An arginine on one helix of acyl carrier protein from Alphaproteobacteria stands out in a site otherwise made largely of hydrophobic side chains, small polar ones and glutamates. This protein is the target, and the binder is a helical miniprotein of 94 residues. All structures and outcomes here are computed, not measured, with binding predicted from a model's assessment of the interface.

Target sequence: MKAKIREIVAKTVELPGGIDRLTDTSDLYEAGMTSFGSVQLMLALEEAFDVEFPERMLNRKLFSSLATISAALEELAPAGAEG

Starting binder: SAIQALRRELEVLEALYRELRGMPPIPGRDEYLAEMAEVMAAQRETIAAYDRVSGEHPPGTPPYIAVAEEVQLVLADAYFLERGLRRHMREARQ

Folding the sequences together gives this model.
């Protein structure tokens, strides 16, 4: 899951220093992701994981780090999905 | 540009607001209408601030940078509201 999330972030969001220098808790906005970049990332994650984030999760803070993204996707995993 | 996207997203939310008001009541409709009104008001205020600041300050100056960041924040919030509401409306009709 986290490796797939890193791949999606790397190809969806232009980060000046790249994704490889960031830890799972690194703040993506501090690393260069714009506020609208979080919208683009949300769409890419929904497509890649075949999920729809519920309304209560749709905010900029959810997409602030790989850890918060991973936790949200784990919560959304249907029965039998890898989390 | 982000300001052009914000103007378009305001039109989208205005249309969606009319749609939500005109359909049979769904759970949470009035709460969504209130939140939409707040977000649309923030969009209008941010557009007005952008127009004022960009007319007085060149790109790259601190006042321009600050309002450009606000445009980004408000645009993201508006888009998240739109997507969440469309999902809610779809689920409520089932």
């Amino acid at each position: 899951m986290k490796a797939k999330i890193r791949e999606i972030v790397a190809k969806t969001v232009e980060l000046p220093g790249g994704i490889d220098r960031l830890t799972d808790t690194s703040d993506l906005y501090e690393a260069g992701m714009t506020s609208f970049g979080s919208v683009q990332l949300m769409l890419a994650l929904e497509e890649a994981f075949d999920v729809e984030f519920p309304e209560r999760m749709l905010n900029r803070k959810l997409f602030s780090s790989l850890a918060t993204i991973s936790a949200a996707l784990e919560e959304l995993a249907p029965a039998g999905a890898e989390g | 540009s982000a300001i052009q996207a914000l103007r378009r997203e305001l039109e989208v939310l205005e249309a969606l607001y009319r749609e939500l008001r005109g359909m049979p009541p769904i759970p949470g409709r009035d709460e969504y209408l209130a939140e939409m009104a707040e977000v649309m008001a923030a969009q209008r205020e941010t557009i007005a601030a952008y127009d004022r600041v960009s007319g007085e300050h060149p790109p790259g100056t601190p006042p321009y940078i600050a309002v450009a960041e606000e445009v980004q924040l408000v645009l993201a919030d508006a888009y998240f509201l739109e997507r969440g509401l469309r999902r809610h409306m779809r689920e409520a009709r089932q």

The binder meets the target mainly through helix 3. Its F80 lies among target residues that include V39, M42, L58 and F63, its D77 pairs with that arginine, R60, and its R83, R87 and R90 reach target glutamates. This sequence is the first working design, and each new design is made from, and compared with, the working design of the moment.

D77E with R90E gives a poorer predicted binder. Before the change, binder D77 forms a salt bridge with target R60, and binder R90 another with target E52. The mutant cannot be placed reliably, so the cause is uncertain: the longer acid may fit badly at 77, or the reversed charge at 90 may repel E52.

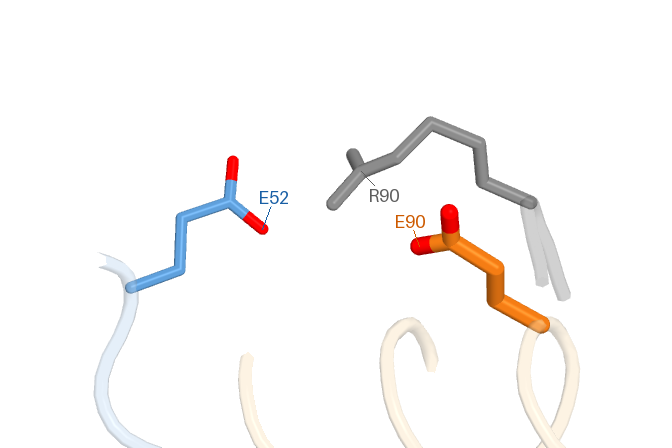
R90E is shown beside target E52, with the old side chain in gray, the new one in orange and the target in blue. The close-ups each come from a single predicted structure, whose polar contacts are dashed; some don't hold up in repeat predictions, and the text doesn't count them.

Combining L73V and F80G also makes a poorer predicted binder. Binder L73 rests against target R60, while F80 fills a pocket lined by the target's S38, V39, M42, L58, N59, R60 and F63. No dependable pose emerges. Glycine would leave that pocket empty, though the shorter side chain at 73 may share the blame.

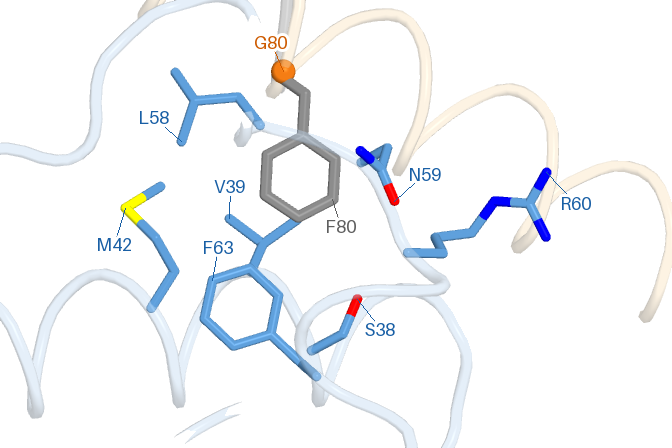
F80G, laid onto the earlier design's pose, is shown among target S38, V39, M42, L58, N59, R60 and F63.

With Y79L and E91R, the design is a far better predicted binder. The tyrosine at 79 touches target V39, M42 and L43, whereas leucine keeps V39 and turns toward S35 and F36. Further along helix 3, E91 has no steady partner, but arginine forms salt bridges with target E52 and E55. Nearby contacts shift too, and A5 on binder helix 1 now meets target F36. Better packing and matched charge could both contribute, and both mutations enter the working design.

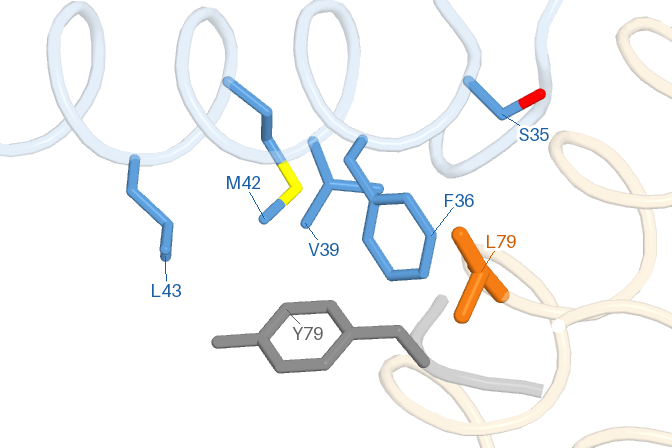
Y79L is shown with target S35, F36, V39, M42 and L43.

R91Y yields a poorer predicted binder. Tyrosine offers a hydrogen bond to target E52 in place of the arginine's salt bridges to E52 and E55. A neutral donor seems to suit this acidic patch less well than a positive charge, and R91 stays.

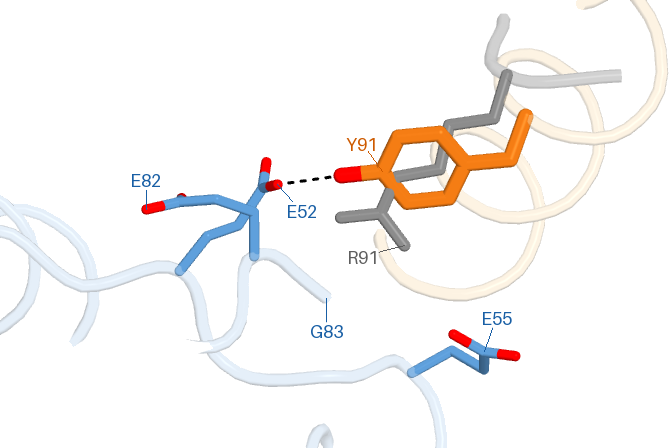
R91Y is shown near target E52 and E55.

A design carrying A5Y and F80L is a far poorer predicted binder. In the working design, A5 lies against target F36 and F80 occupies its pocket, but the mutant has no trustworthy pose. Tyrosine might crowd F36, or leucine might underfill the pocket, and this pair cannot separate the two effects.

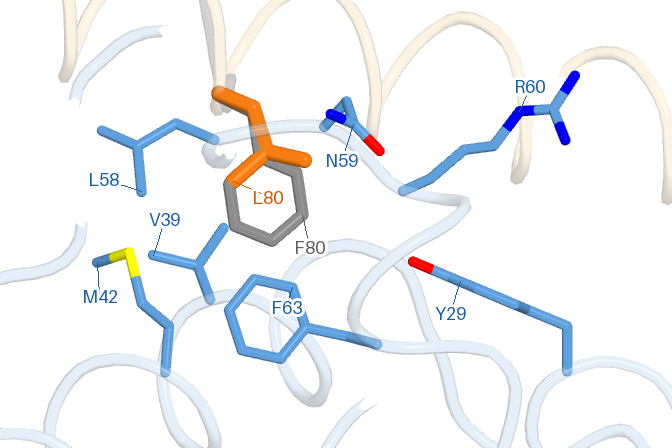
F80L, overlaid on the earlier design's pose, is shown with target residues including V39, M42, L58 and F63.

A76V produces a much poorer predicted binder. The alanine sits on helix 3, close against target Y29, S35 and R60. With valine the complex cannot be modelled with confidence, which suggests that a branched side chain is hard to accommodate here.

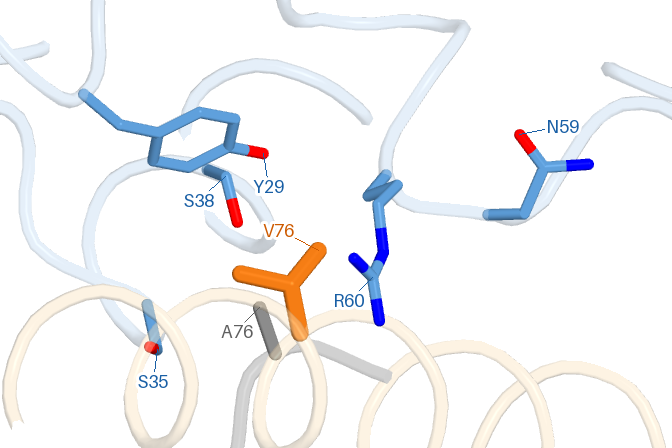
A76V is shown among target Y29, S35, S38, N59 and R60.

F80L on its own makes a far poorer predicted binder, again without a reliable pose. This mutation is therefore enough to cause a large loss without A5Y. Leucine is hydrophobic, but it probably lacks the size and flat shape that let phenylalanine reach from target V39 and M42 across to R60 and F63.

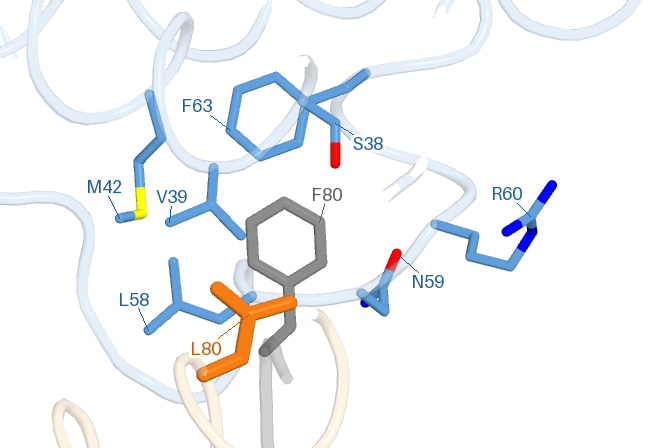
F80L is shown with target S38, V39, M42, L58, N59, R60 and F63.

Together, L75N and D77Y result in a far poorer predicted binder. Binder L75 covers target S35 and F36, and D77 pairs with target R60. The new contacts are unknown because the placement is uncertain, but the pair gives up both a hydrophobic side chain and a complementary charge.

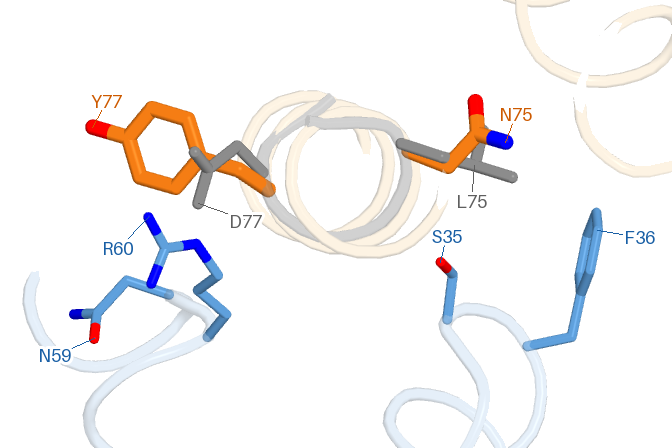
L75N and D77Y, laid onto the earlier design's pose, are shown with target S35, F36, N59 and R60.

R87A leaves the design a much poorer predicted binder. This binder arginine does several jobs: it forms a salt bridge with target E46, lies along E52 and L58, and hydrogen bonds to the backbone of F53. A methyl group has neither the reach nor the charge for this, which may be why no convincing complex is found.

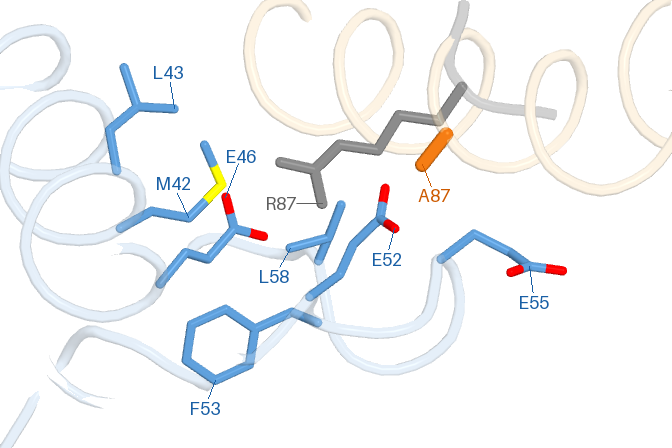
R87A is shown with target residues including E46, E52, F53 and L58.

Pairing A76L with L79Q gives a far poorer predicted binder, with no settled pose. Leucine adds bulk where the alanine nestles against target Y29, S35 and R60. Glutamine puts a polar amide where L79 meets target F36 and V39. Either could account for the loss.

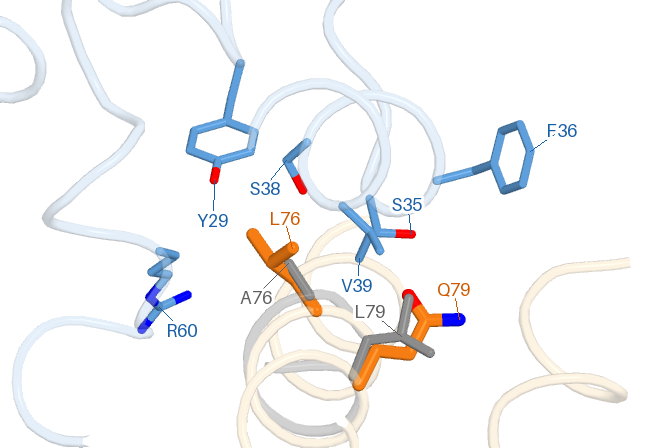
A76L and L79Q are shown with target Y29, S35, F36, S38, V39 and R60.

E69K makes a far better predicted binder. The glutamate, early in helix 3, has no lasting contact with the target, whereas lysine forms a salt bridge with target E30. The backbone of binder L73 also gains a hydrogen bond to target R60, while that of binder Q72 loses one to target S35. The charge reversal probably turns an acidic neighbour into a partner, and K69 joins the working design.

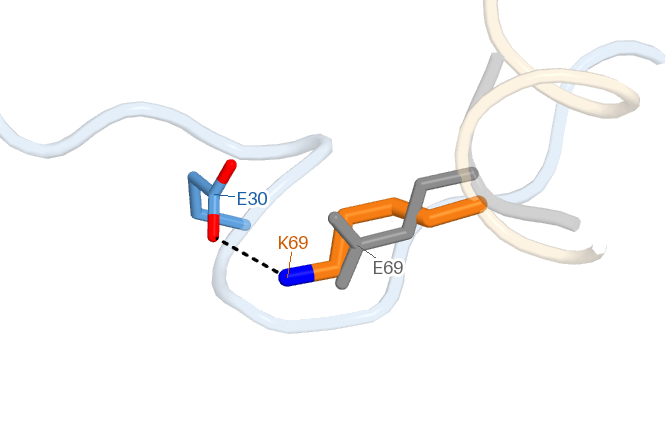
E69K is shown beside target E30.

D77Y plus R91M is a far poorer predicted binder. The original side chains form salt bridges, D77 with target R60 and R91 with target E52 and E55. Both replacements are neutral, so lost charge pairing is a likely cause, though the pose is too uncertain to confirm it.

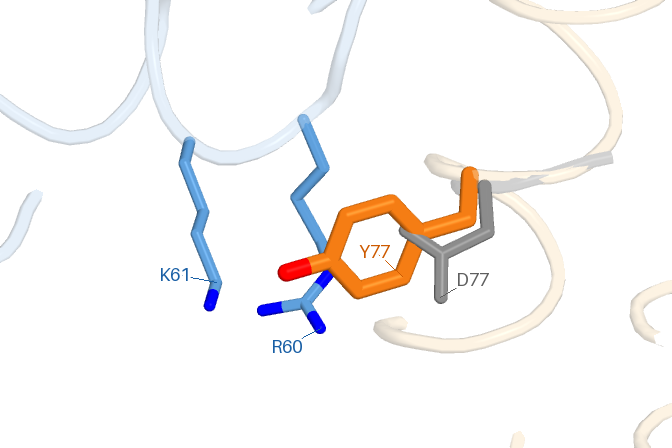
D77Y, overlaid on the earlier design's pose, is shown with target R60 and K61.

R83I and H88F together give a better predicted binder. In the working design, R83 touches only target V39, and isoleucine reaches M42 as well, a sensible match for these nonpolar residues. At 88, histidine leans on target E55 and hydrogen bonds to it, while phenylalanine keeps a hydrogen bond through its backbone. Binder R87 also comes to rest against E55. Neither mutation can be credited alone, and both are carried forward.

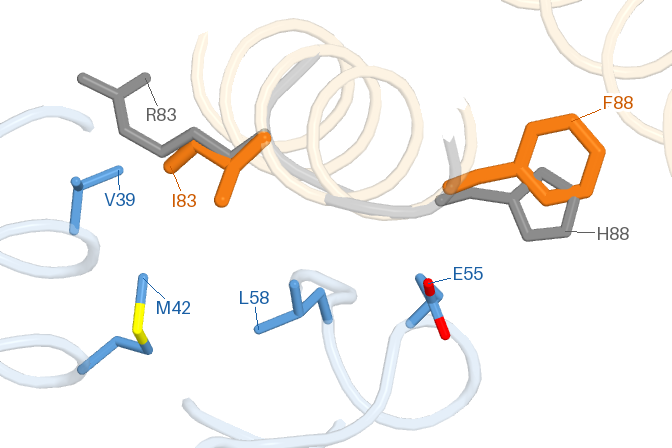
R83I and H88F are shown with target V39, M42, E55 and L58.

With L73V and A76L, the design becomes a much poorer predicted binder. Valine still touches target R60 but loses Y29 and the backbone hydrogen bond to R60. Leucine at 76 keeps the alanine's neighbours and adds target S38, yet binder D77 loses its salt bridge to R60. Extra bulk may disturb that arginine, so an added contact need not mean a better fit.

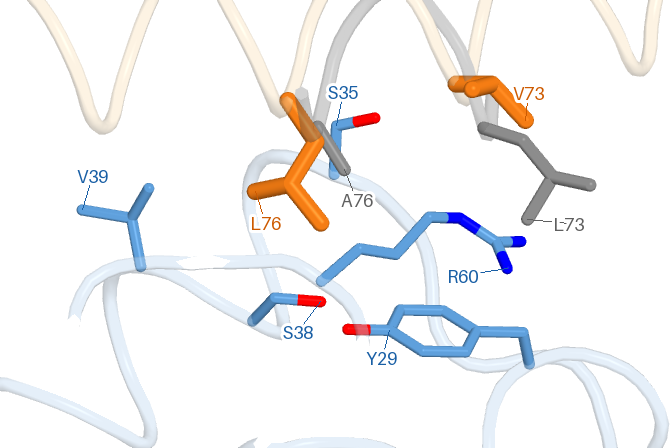
A76L and L73V are shown with target Y29, S35, S38, V39 and R60.

D77E combined with L79F is a poorer predicted binder. Glutamate keeps the charge, but it hydrogen bonds to the backbone of target R60 instead of forming the salt bridge. Phenylalanine at 79 retains target S35 and V39 but loses F36, as do binder A5 and L75. Both replacements may simply be too large for their places.

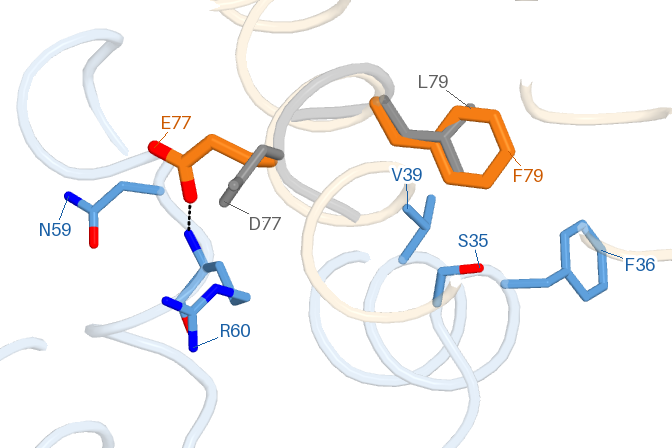
L79F and D77E are shown with target S35, F36, V39, N59 and R60.

R87D gives a far poorer predicted binder. The arginine's salt bridges to target E46 and E52 disappear, along with its hydrogen bond to the F53 backbone, and aspartate only grazes E55. Binder I83 also slips away from target M42. Taken with R87A, this points to a need for length and positive charge at 87.

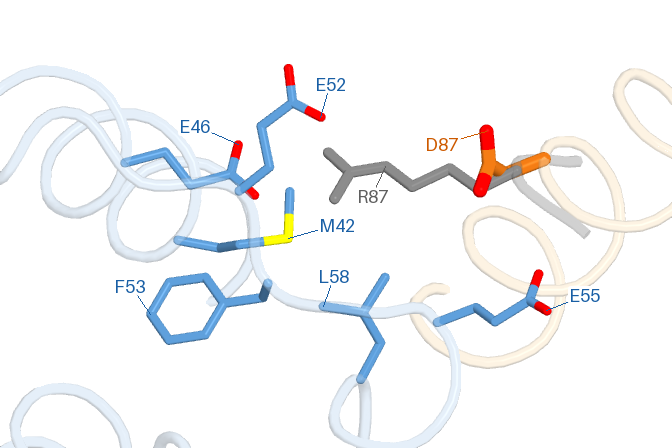
R87D is shown with target M42, E46, E52, F53, E55 and L58.

Introducing K69E and L73W makes a much poorer predicted binder. Glutamate at 69 gives up the salt bridge with target E30, and tryptophan at 73 stays on target R60 but no longer reaches Y29. The earlier gain from E69K alone suggests that undoing it matters, although the tryptophan may add to the loss.

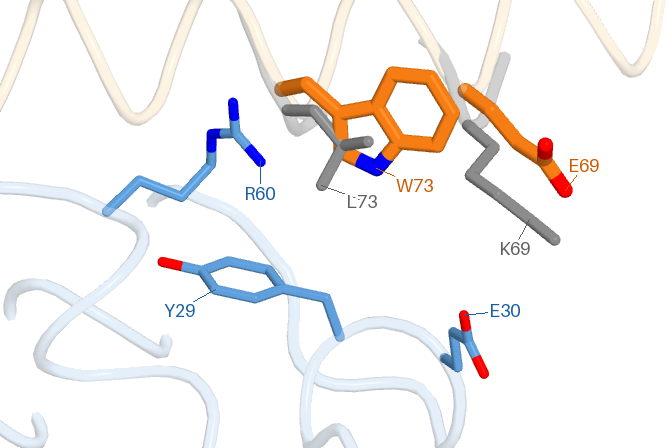
L73W and K69E are shown with target Y29, E30 and R60.

D77Y alone yields a far poorer predicted binder. Aspartate pairs with target R60, whereas tyrosine finds no stable contact. The effect spreads: binder L73 and A76 both lose target Y29, and L73 loses its backbone hydrogen bond to R60. The salt bridge may thus help organize the packing around it, and D77 is retained.

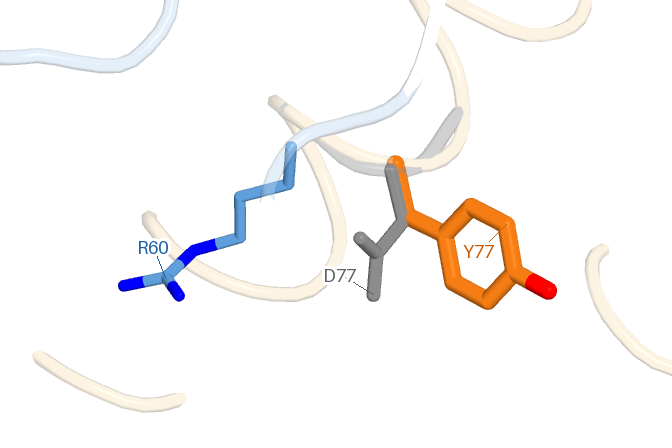
D77Y is shown beside target R60.

The best design of the series carries E69K, Y79L, R83I, H88F and E91R, and is a far better predicted binder than the start, with a confidently modelled interface.

Its sequence: SAIQALRRELEVLEALYRELRGMPPIPGRDEYLAEMAEVMAAQRETIAAYDRVSGEHPPGTPPYIAVAKEVQLVLADALFLEIGLRRFMRRARQ

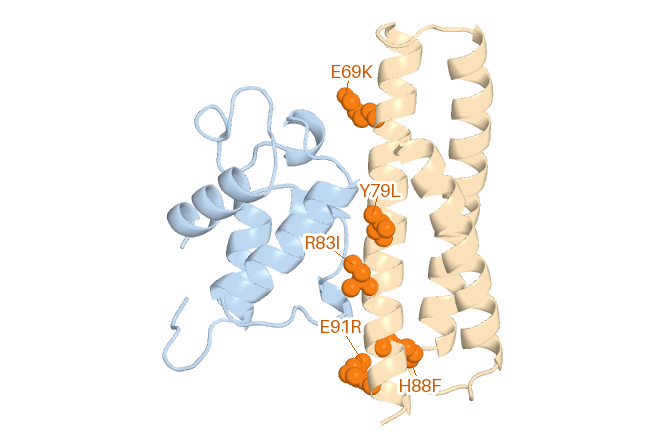
The whole final complex is shown with the target in pale blue, the binder in pale orange and the side chains that differ from the start as orange spheres.

Against this target, the predictions favor a helix with a closely fitted hydrophobic middle and positive charges toward both ends. In the middle, they favor phenylalanine at binder position 80 for the pocket around target M42, L58 and F63, a small alanine at 76, and aspartate at 77 to pair with target R60. Leucines at 73, 75 and 79 and isoleucine at 83 cover the target's Y29, F36, V39 and M42, although these choices, like phenylalanine at 88, are tested only in pairs of mutations.

Toward the ends, the predictions favor lysine at 69 for target E30, arginine at 87 for target E46, E52 and the F53 backbone, and arginine at 91 for target E55. They disfavor shrinking the side chain at 80, enlarging the one at 76, replacing the aspartate at 77, and removing or reversing the positive charges at 69, 87 and 91.